User: The target is a hemerythrin family protein from a Clostridiales bacterium.

Target sequence: MYFEWKDNYEMGVKEVDDQHRKLFQIGRKLSDIIQSENVLHNYDEIERILIELKNYTIEHFSKEEQFMKEHGYTDLVSHAMEHAFLRKKLMKIDSLKEPNHKTLVELVSFVSDWISQHILITDMKIRNFLILVEKYPGA

Starting minibinder: SRRREIKRRIILEIVRRLIRKEGKFDFESFRKLARVFKALMRKGILSDEEAMEIFEEALDEFDEYLEERERRRRRR

Here is the predicted structure of the unmutated complex.
């Protein structure tokens, strides 16, 4: 199962947590289609959801970077480099032409695992920074 | 400026070597590269904007490198 939401993904900033949940909701649609094992009959839907996932993730990264900038987060640039790496991978969705099931599974698995690790490791540093400077956005 | 362009080319060449040494660019390899950029920013060698610009160009070049390597494998 891909894009399974877990309680330890909560980093304590409501706007960010809401966006992360929405991102996982979009990704879960792909997980459900992959489980059906009928990718050819769902290609148009897969394409729409892949584009939705790409656009939402890119928009989310933009908002998160602006949030970090507004709060003076000291590791903003290194955090944004993680965003740039995944953004580059997601931009390749525009050139996908009828991916077979294996290709789709590999892409969805990679994005799901990468985003989960990004949240658990890199986004949690934002929470620790805000606690240190005694700021709790959305608290 | 010519000095800024030379600096940019040197750093980009170092990044190219790091990426190609790994053979693929996974999460651990990315974190090594990010540490290099963080050190250069802390030393004042790169501004934030320079670091991001060079990093994104390196990602583009790495994608092109992988695509060329795949084309050569398919010709065999």
């Amino acid at each position: 199962m891909y894009f399974e939401w877990k309680d330890n993904y909560e980093m304590g900033v409501k706007e960010v947590d809401d966006q992360h949940r929405k991102l996982f909701q979009i990704g879960r649609k792909l997980s459900d289609i992959i489980q059906s094992e009928n990718v050819l009959h769902n290609y148009d839907e897969i394409e729409r959801i892949l584009i939705e996932l790409k656009n939402y993730t890119i928009e989310h990264f933009s908002k998160e970077e602006q949030f970090m900038k507004e709060h003076g987060y000291t590791d903003l640039v290194s955090h944004a480099m993680e965003h740039a790496f995944l953004r580059k991978k997601l931009m390749k969705i525009d050139s996908l032409k009828e991916p077979n099931h294996k290709t789709l599974v590999e892409l969805v698995s990679f994005v799901s695992d990468w985003i989960s690790q990004h949240i658990l490791i890199t986004d949690m540093k934002i929470r620790n920074f805000l606690i240190l400077v005694e700021k709790y956005p959305g608290a | 400026s010519r000095r800024r362009e030379i600096k940019r080319r040197i750093i980009l060449e170092i990044v190219r070597r790091l990426i190609r040494k790994e053979g693929k660019f996974d999460f651990e390899s990315f974190r090594k590269l990010a540490r290099v950029f963080k050190a250069l920013m802390r030393k004042g060698i790169l501004s934030d904007e320079e670091a991001m610009e060079i990093f994104e160009e390196a990602l583009d070049e790495f994608d092109e490198y992988l695509e060329e390597r795949e084309r050569r494998r398919r010709r065999r």

Advisor: All structures and binding outcomes here are a model's predictions, not measurements.

User: What does A34V do in the binder's second helix?

Advisor: Ala34 has no consistent contact with the target. With valine, predicted binding is stronger, and this mutant becomes the parent sequence. Val34 rests against target Ser78 and Met81, and binder Lys38 now meets Ser78 too. The larger side chain probably fills space that alanine leaves empty.

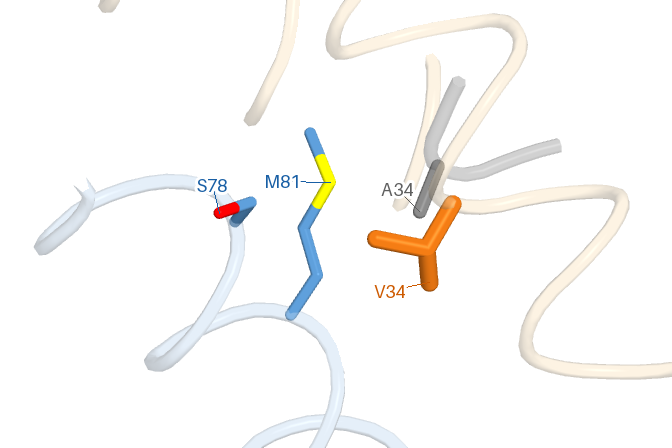
A34V beside target Ser78 and Met81, with the old side chain gray, the new one orange and target residues blue. Only one of the repeated predictions is pictured each time, with dashes for its possible hydrogen bonds; a bond that most other predictions lack is treated as absent in the text.

User: What about M52L, in the third helix?

Advisor: Met52 lies against target Ala80 and Met81. The mutant is less likely to bind, by the model. Leu52 only grazes Met81, suggesting that in this sequence the branched side chain cannot match methionine's reach.

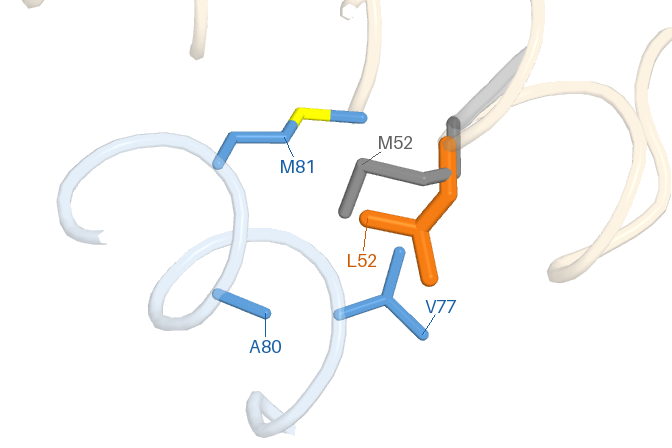
M52L with target Val77, Ala80 and Met81.

User: And F37V, in the second helix?

Advisor: Phe37 contacts target Met81. Valine is predicted to be highly damaging. It still touches Met81, but binder Phe27 and Lys38 lose target Ile121 and Ser78, respectively, while binder Arg31 gains a hydrogen bond to target Thr122. The ring's bulk may help seat the whole helix.

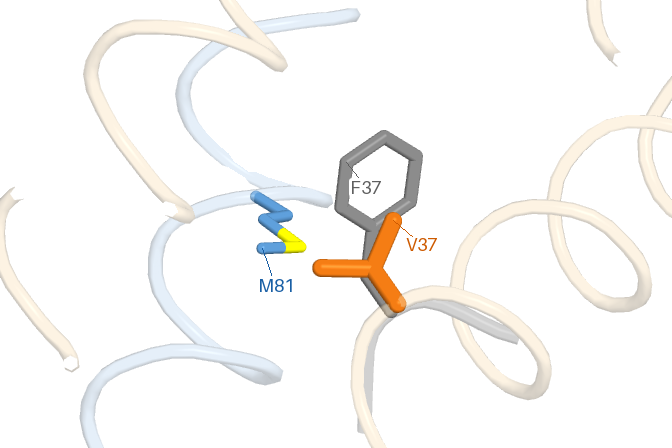
F37V next to target Met81.

User: How does the loop mutation F25L fare?

Advisor: Phe25 leans on target Phe85. The change is predicted to be neutral, so the parent sequence stays. Leucine keeps that contact, which suggests an aromatic ring is not essential for it.

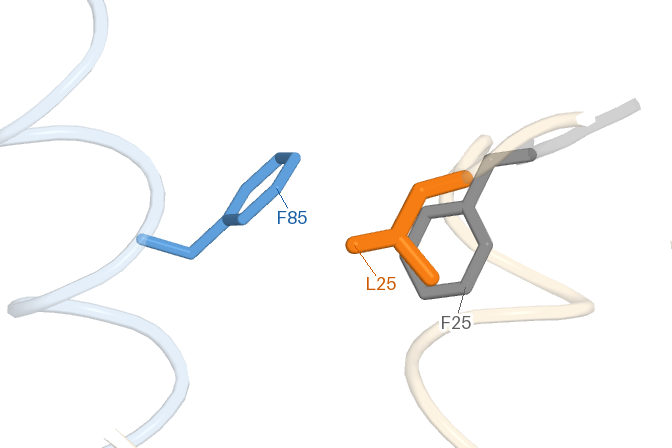
F25L next to target Phe85.

User: What if F55I and E67Q are combined in the third helix?

Advisor: Phe55 touches target Met81, and Glu67 forms a salt bridge with target Lys92. The pair is predicted to be tolerated, without gain, and is not kept. Ile55 retains Met81, while Gln67 only brushes Lys92 and binder Asp63 loses a salt bridge to target Lys89. Those charge pairs may contribute little here.

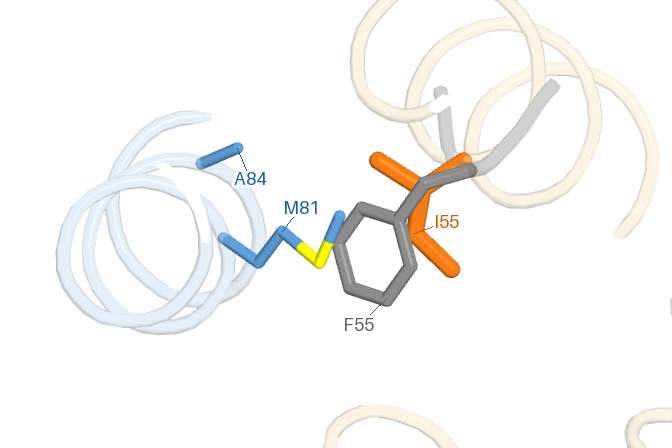
F55I with target Met81 and Ala84.

User: What happens with G23E in the loop?

Advisor: Gly23 has no lasting partner on the target. Predicted binding is essentially unchanged, and glycine stays. Glu23 finds no partner either, which may explain the indifference, although binder Arg31 loses its salt bridge to target Glu82.

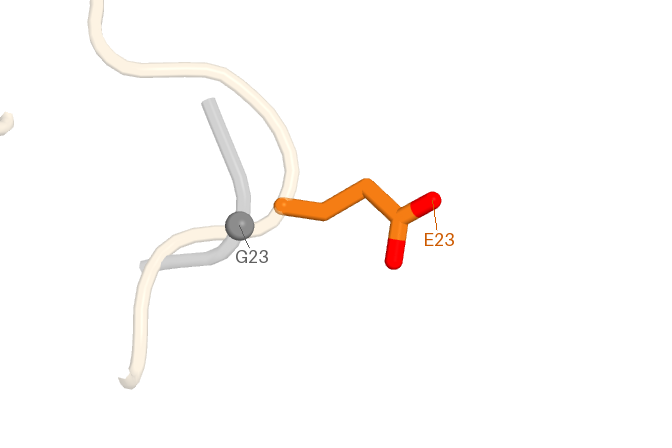
G23E, with no target residue near enough to draw.

User: How about V34Q, K38L and M41H along the second helix?

Advisor: Val34 contacts target Ser78 and Met81, Lys38 pairs with target Asp75 and touches Ser78, and Met41 meets target Val77. Together the mutations are predicted to stabilize the complex, and all three enter the parent sequence.

Gln34 hydrogen-bonds to both the backbone and side chain of Ser78 while still touching Met81. Leu38 covers Ser78 and Met81, and His41 keeps Val77. Binder Arg31 also no longer sits near the like-charged target Lys125. Giving the serine a polar partner and the methionine more nonpolar cover plausibly helps, but no single mutation can be credited.

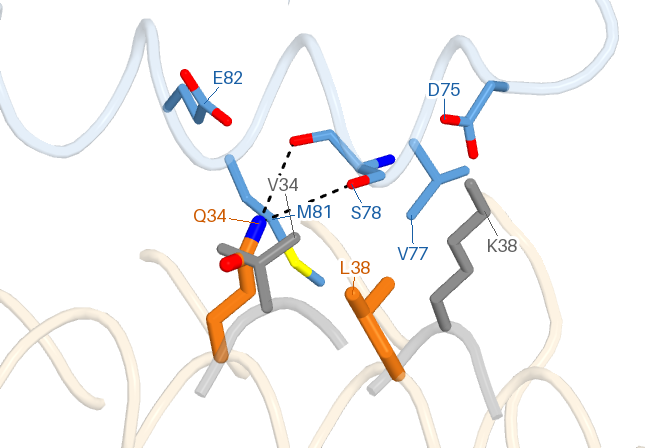
V34Q and K38L with target Asp75, Val77, Ser78, Met81 and Glu82.

User: What do E56D, L59Q and D63V do to the third helix?

Advisor: On the target, Glu56 contacts Ala84 and Arg87, Leu59 contacts Ala84 and Phe85, and Asp63 contacts Lys88 and Lys92. Predicted binding is weaker. Asp56 forms its salt bridge with Lys88 instead of Arg87, Gln59 hydrogen-bonds to the Ala84 backbone, and Val63 cannot pair with Lys92. The new polar contacts apparently fail to repay the lost packing and charge pairing.

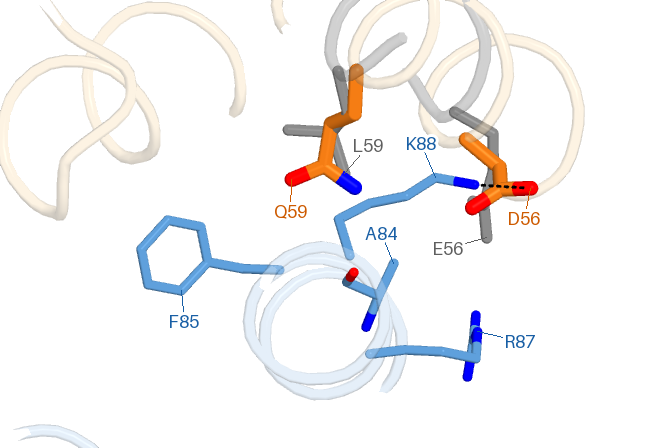
L59Q and E56D with target Ala84, Phe85, Arg87 and Lys88.

User: And F30Y, H41R and F55Y, across both helices?

Advisor: Phe30 nestles among target Met81, Glu82 and Phe85, His41 touches target Val77, and Phe55 spans target Met81 and Ala84. This mutant is far less likely to bind, by the model. Tyr30 leaves Met81 and Glu82 and hydrogen-bonds to target Lys89, Tyr55 loses Ala84, and Arg41 keeps Val77. The added hydroxyls may be hard to bury, though their effects are not isolated.

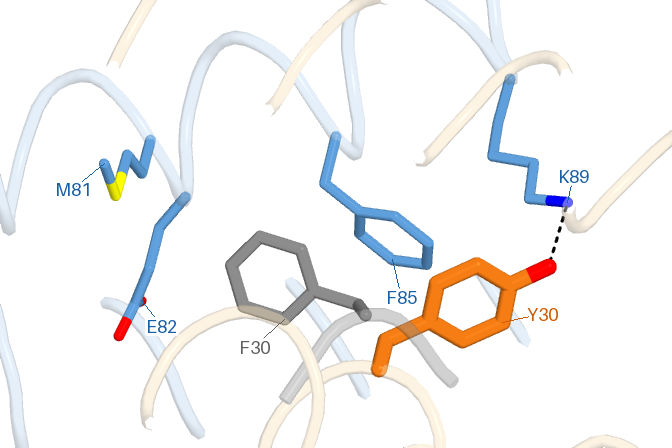
F30Y with target Met81, Glu82, Phe85 and Lys89.

User: What comes of F25V with M52E?

Advisor: Phe25 now contacts target Phe85 and Lys89, with a backbone hydrogen bond to the lysine, while Met52 covers target Ala80 and Met81. The pair is predicted to be strongly deleterious. Val25 keeps only Phe85, and Glu52 only Ala80. Shrinking the loop residue and placing a charge against a nonpolar patch could both contribute.

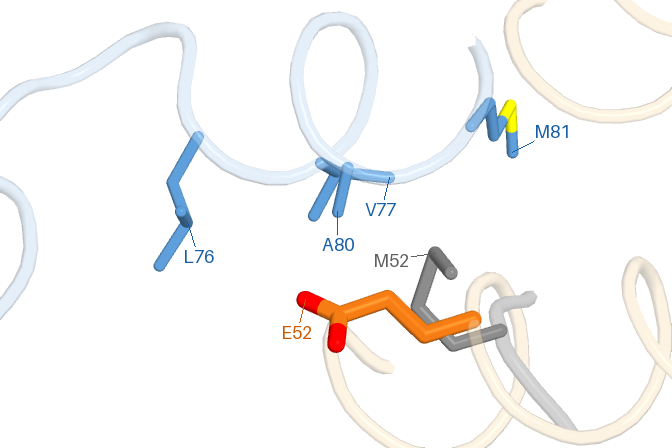
M52E with target Leu76, Val77, Ala80 and Met81.

User: What does M52L do in the current parent sequence?

Advisor: Met52 still sits on target Ala80 and Met81. This time leucine is predicted to be neutral, and it is not adopted. Leu52 settles against target Val77 and Ala80, and binder Glu67 pairs with target Lys92. Unlike before, leucine finds alternative packing, perhaps because the second helix has changed.

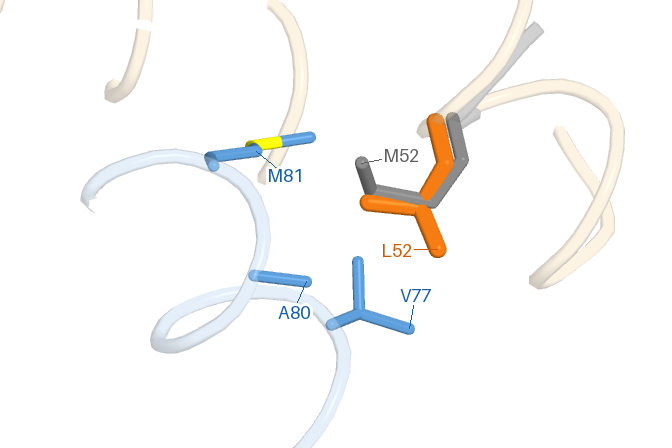
M52L beside target Val77, Ala80 and Met81.

User: How about F27V in the second helix, together with F55K?

Advisor: Phe27 touches target Trp114, and Phe55 touches target Met81 and Ala84. The combination is predicted to destabilize the complex. Val27 reaches target Phe85, Phe110 and Trp114, but Lys55 lies on target Ala80 and Ala84, and both it and binder Met52 are off Met81. Uncovering that methionine may outweigh anything valine adds.

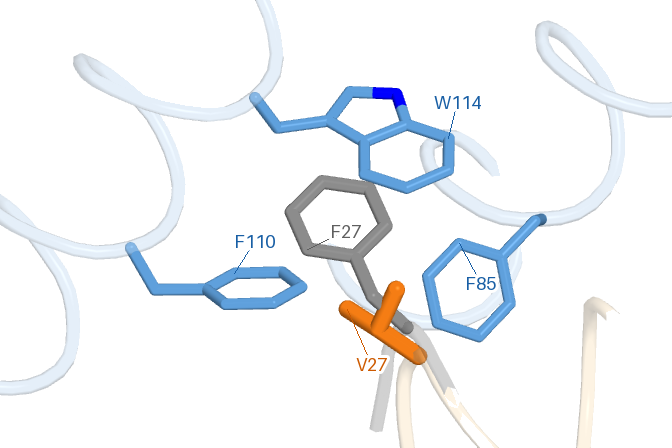
F27V with target Phe85, Phe110 and Trp114.

User: What about F25D, F27I and F30R?

Advisor: Between them, these phenylalanines cover target Met81, Glu82, Phe85, Lys89 and Trp114. Replacing them weakens predicted binding. Asp25 and Ile27 hold no stable contact, Arg30 merely skims Phe85, and binder Gln34 loses its hydrogen bonds to target Ser78. Charged side chains probably suit this ring-rich surface poorly.

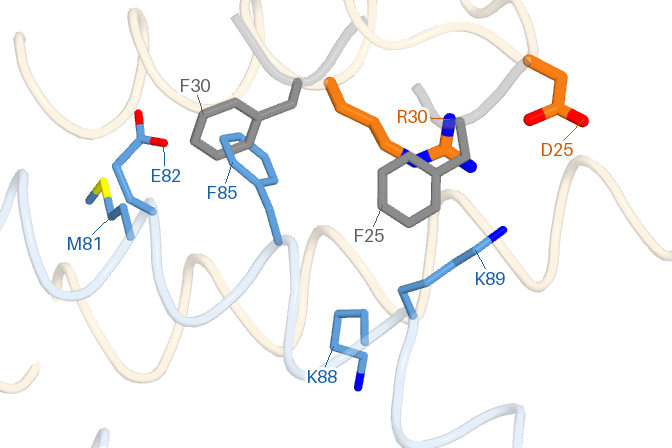
F30R and F25D with target Met81, Glu82, Phe85, Lys88 and Lys89.

User: And the loop mutations F25D and D26G, plus L59E?

Advisor: Phe25 contacts target Phe85 and Lys89, Asp26 lightly touches Phe85, and Leu59 rests on target Ala84 and Phe85. Predicted binding is much weaker. Asp25 disengages, Gly26 remains marginal, and Glu59 lies against target Lys88 instead. Removing hydrophobic cover from Phe85 is a likely cause, and glycine may also loosen the loop.

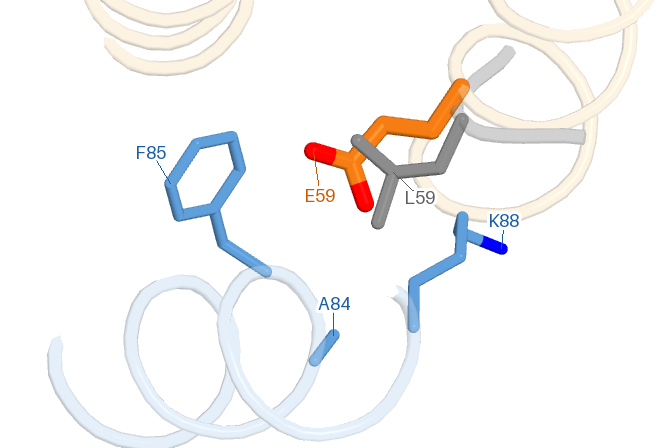
L59E with target Ala84, Phe85 and Lys88.

User: How do L38N, H41F and F55L fare?

Advisor: On the target, Leu38 meets Ser78 and Met81, His41 meets Val77, and Phe55 meets Met81 and Ala84. The set is predicted to be severely damaging. Asn38 hydrogen-bonds to Ser78 but leaves Met81, Phe41 has no regular partner, and Leu55 keeps only Met81. Binder Gln34 and Met52 also lose Met81, so thinner packing around it may be responsible.

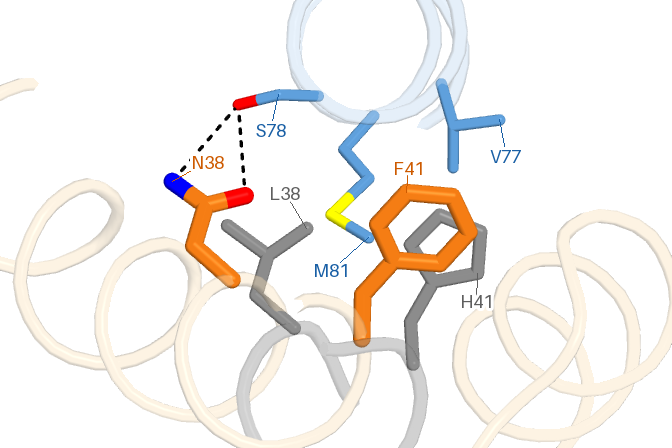
L38N and H41F with target Val77, Ser78 and Met81.

User: What happens when F27P accompanies M52L?

Advisor: Phe27 contacts target Trp114, and Met52 contacts target Ala80 and Met81. The pair is predicted to be advantageous, and both join the parent sequence. Pro27 tucks against target Phe85, Phe110 and Trp114, while Leu52 meets target Val77 and Ala80, and binder Glu67 pairs with target Lys92. Because M52L alone is neutral in the same background, the gain probably comes from proline, alone or with leucine. Its compact ring can sit well against aromatic faces.

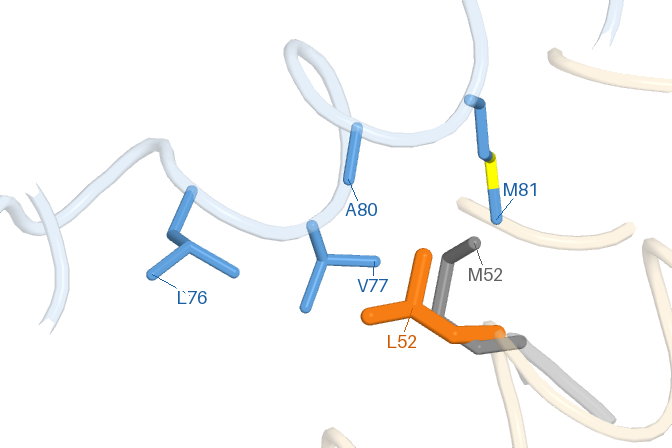
M52L with target Leu76, Val77, Ala80 and Met81.

User: What about F25R, F30Y and F55D?

Advisor: Phe25 now contacts target Phe85, Lys88 and Lys89; Phe30, target Met81, Glu82, Phe85 and Trp114; and Phe55, target Met81 and Ala84. The mutations are predicted to destabilize the complex greatly. Arg25 and Tyr30 lose their hold, Asp55 keeps only Met81, and binder Pro27 parts from target Phe110 and Trp114. So much added polarity seems to undo the hydrophobic packing.

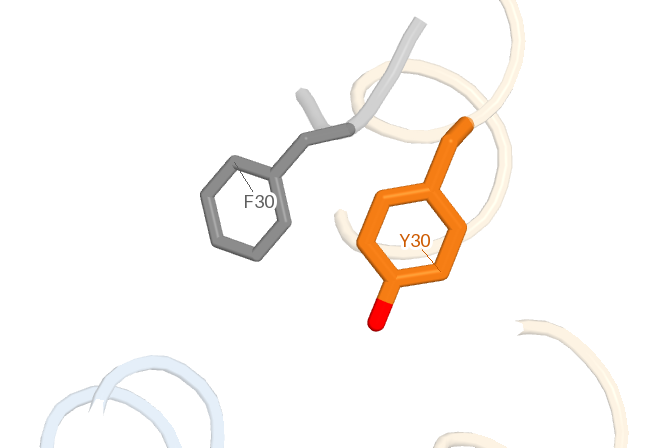
F30Y, with the old binder overlaid on the new pose and no target residue near enough to draw.

User: And F55I by itself?

Advisor: Phe55 bridges target Met81 and Ala84. The mutant is less likely to bind, by the model. Ile55 reaches only Met81, and binder Gln34 loses a hydrogen bond to target Ser78. The earlier parent sequence, which tolerates F55I alongside E67Q, has neither that bond nor a steady Phe55 contact with Ala84 to lose, which may explain the difference.

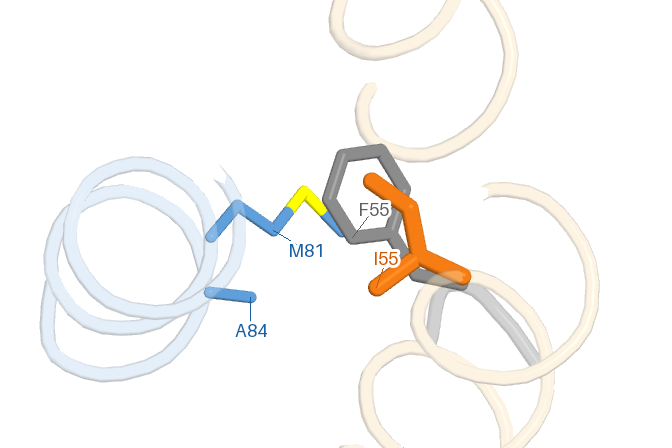
F55I beside target Met81 and Ala84.

User: What do F30I and R31E do in the second helix?

Advisor: Phe30 contacts target Met81, Glu82, Phe85 and Trp114, and Arg31 forms a salt bridge with Glu82. The pair is predicted to be deleterious. Ile30 retains only Phe85, and Glu31 has no stable partner. Both the missing ring and repulsion from Glu82 could matter.

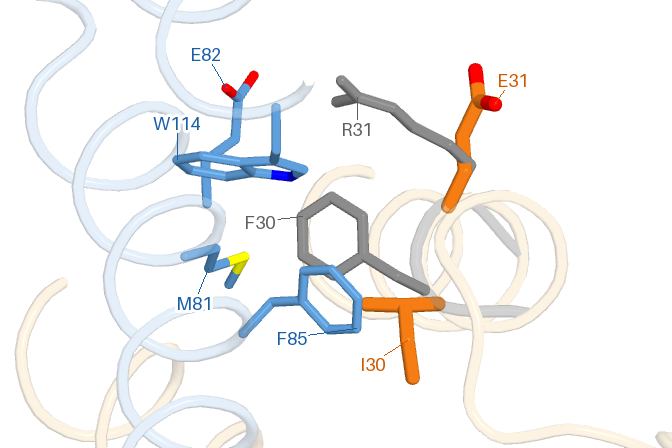
F30I and R31E with target Met81, Glu82, Phe85 and Trp114.

User: Which design is best overall?

Advisor: The one carrying F27P, A34Q, K38L, M41H and M52L relative to the start. Its predicted binding is far stronger, and its interface is modelled with confidence.

Final sequence: SRRREIKRRIILEIVRRLIRKEGKFDPESFRKLQRVFLALHRKGILSDEEALEIFEEALDEFDEYLEERERRRRRR

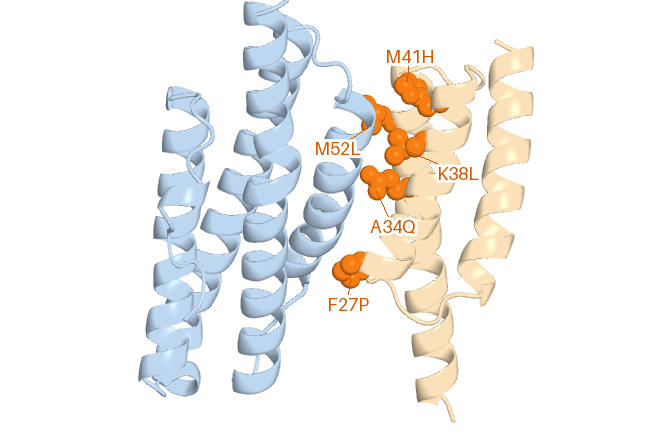
The final complex, with the target pale blue, the binder pale orange and side chains that differ from the start as orange spheres.

User: What does this target want from a binder?

Advisor: The predictions favor hydrophobic cover over target Met81 and Phe85. Binder Phe30, Phe37, Leu38 and Phe55 surround the methionine, with single mutants supporting large rings at 37 and, in the final background, 55. Binder position 25 suits a sizeable nonpolar residue against Phe85, and proline at 27 fits the target's Phe85, Phe110 and Trp114 cluster. Positions 52 and 59 suit nonpolar side chains near target Ala80 and Ala84, with the choice of methionine or leucine at 52 depending on context.

Around that core, the favored design has binder Gln34 hydrogen-bonding to target Ser78, His41 against target Val77, Arg31 paired with target Glu82, and third-helix acids facing target Arg87, Lys88 and Lys92. Some salt bridges can be lost at no predicted cost. The predictions disfavor shrinking the core rings and, judging from combined mutations, putting charged or polar groups at binder positions 25, 30, 38, 52, 55 and 59 in place of hydrophobic packing.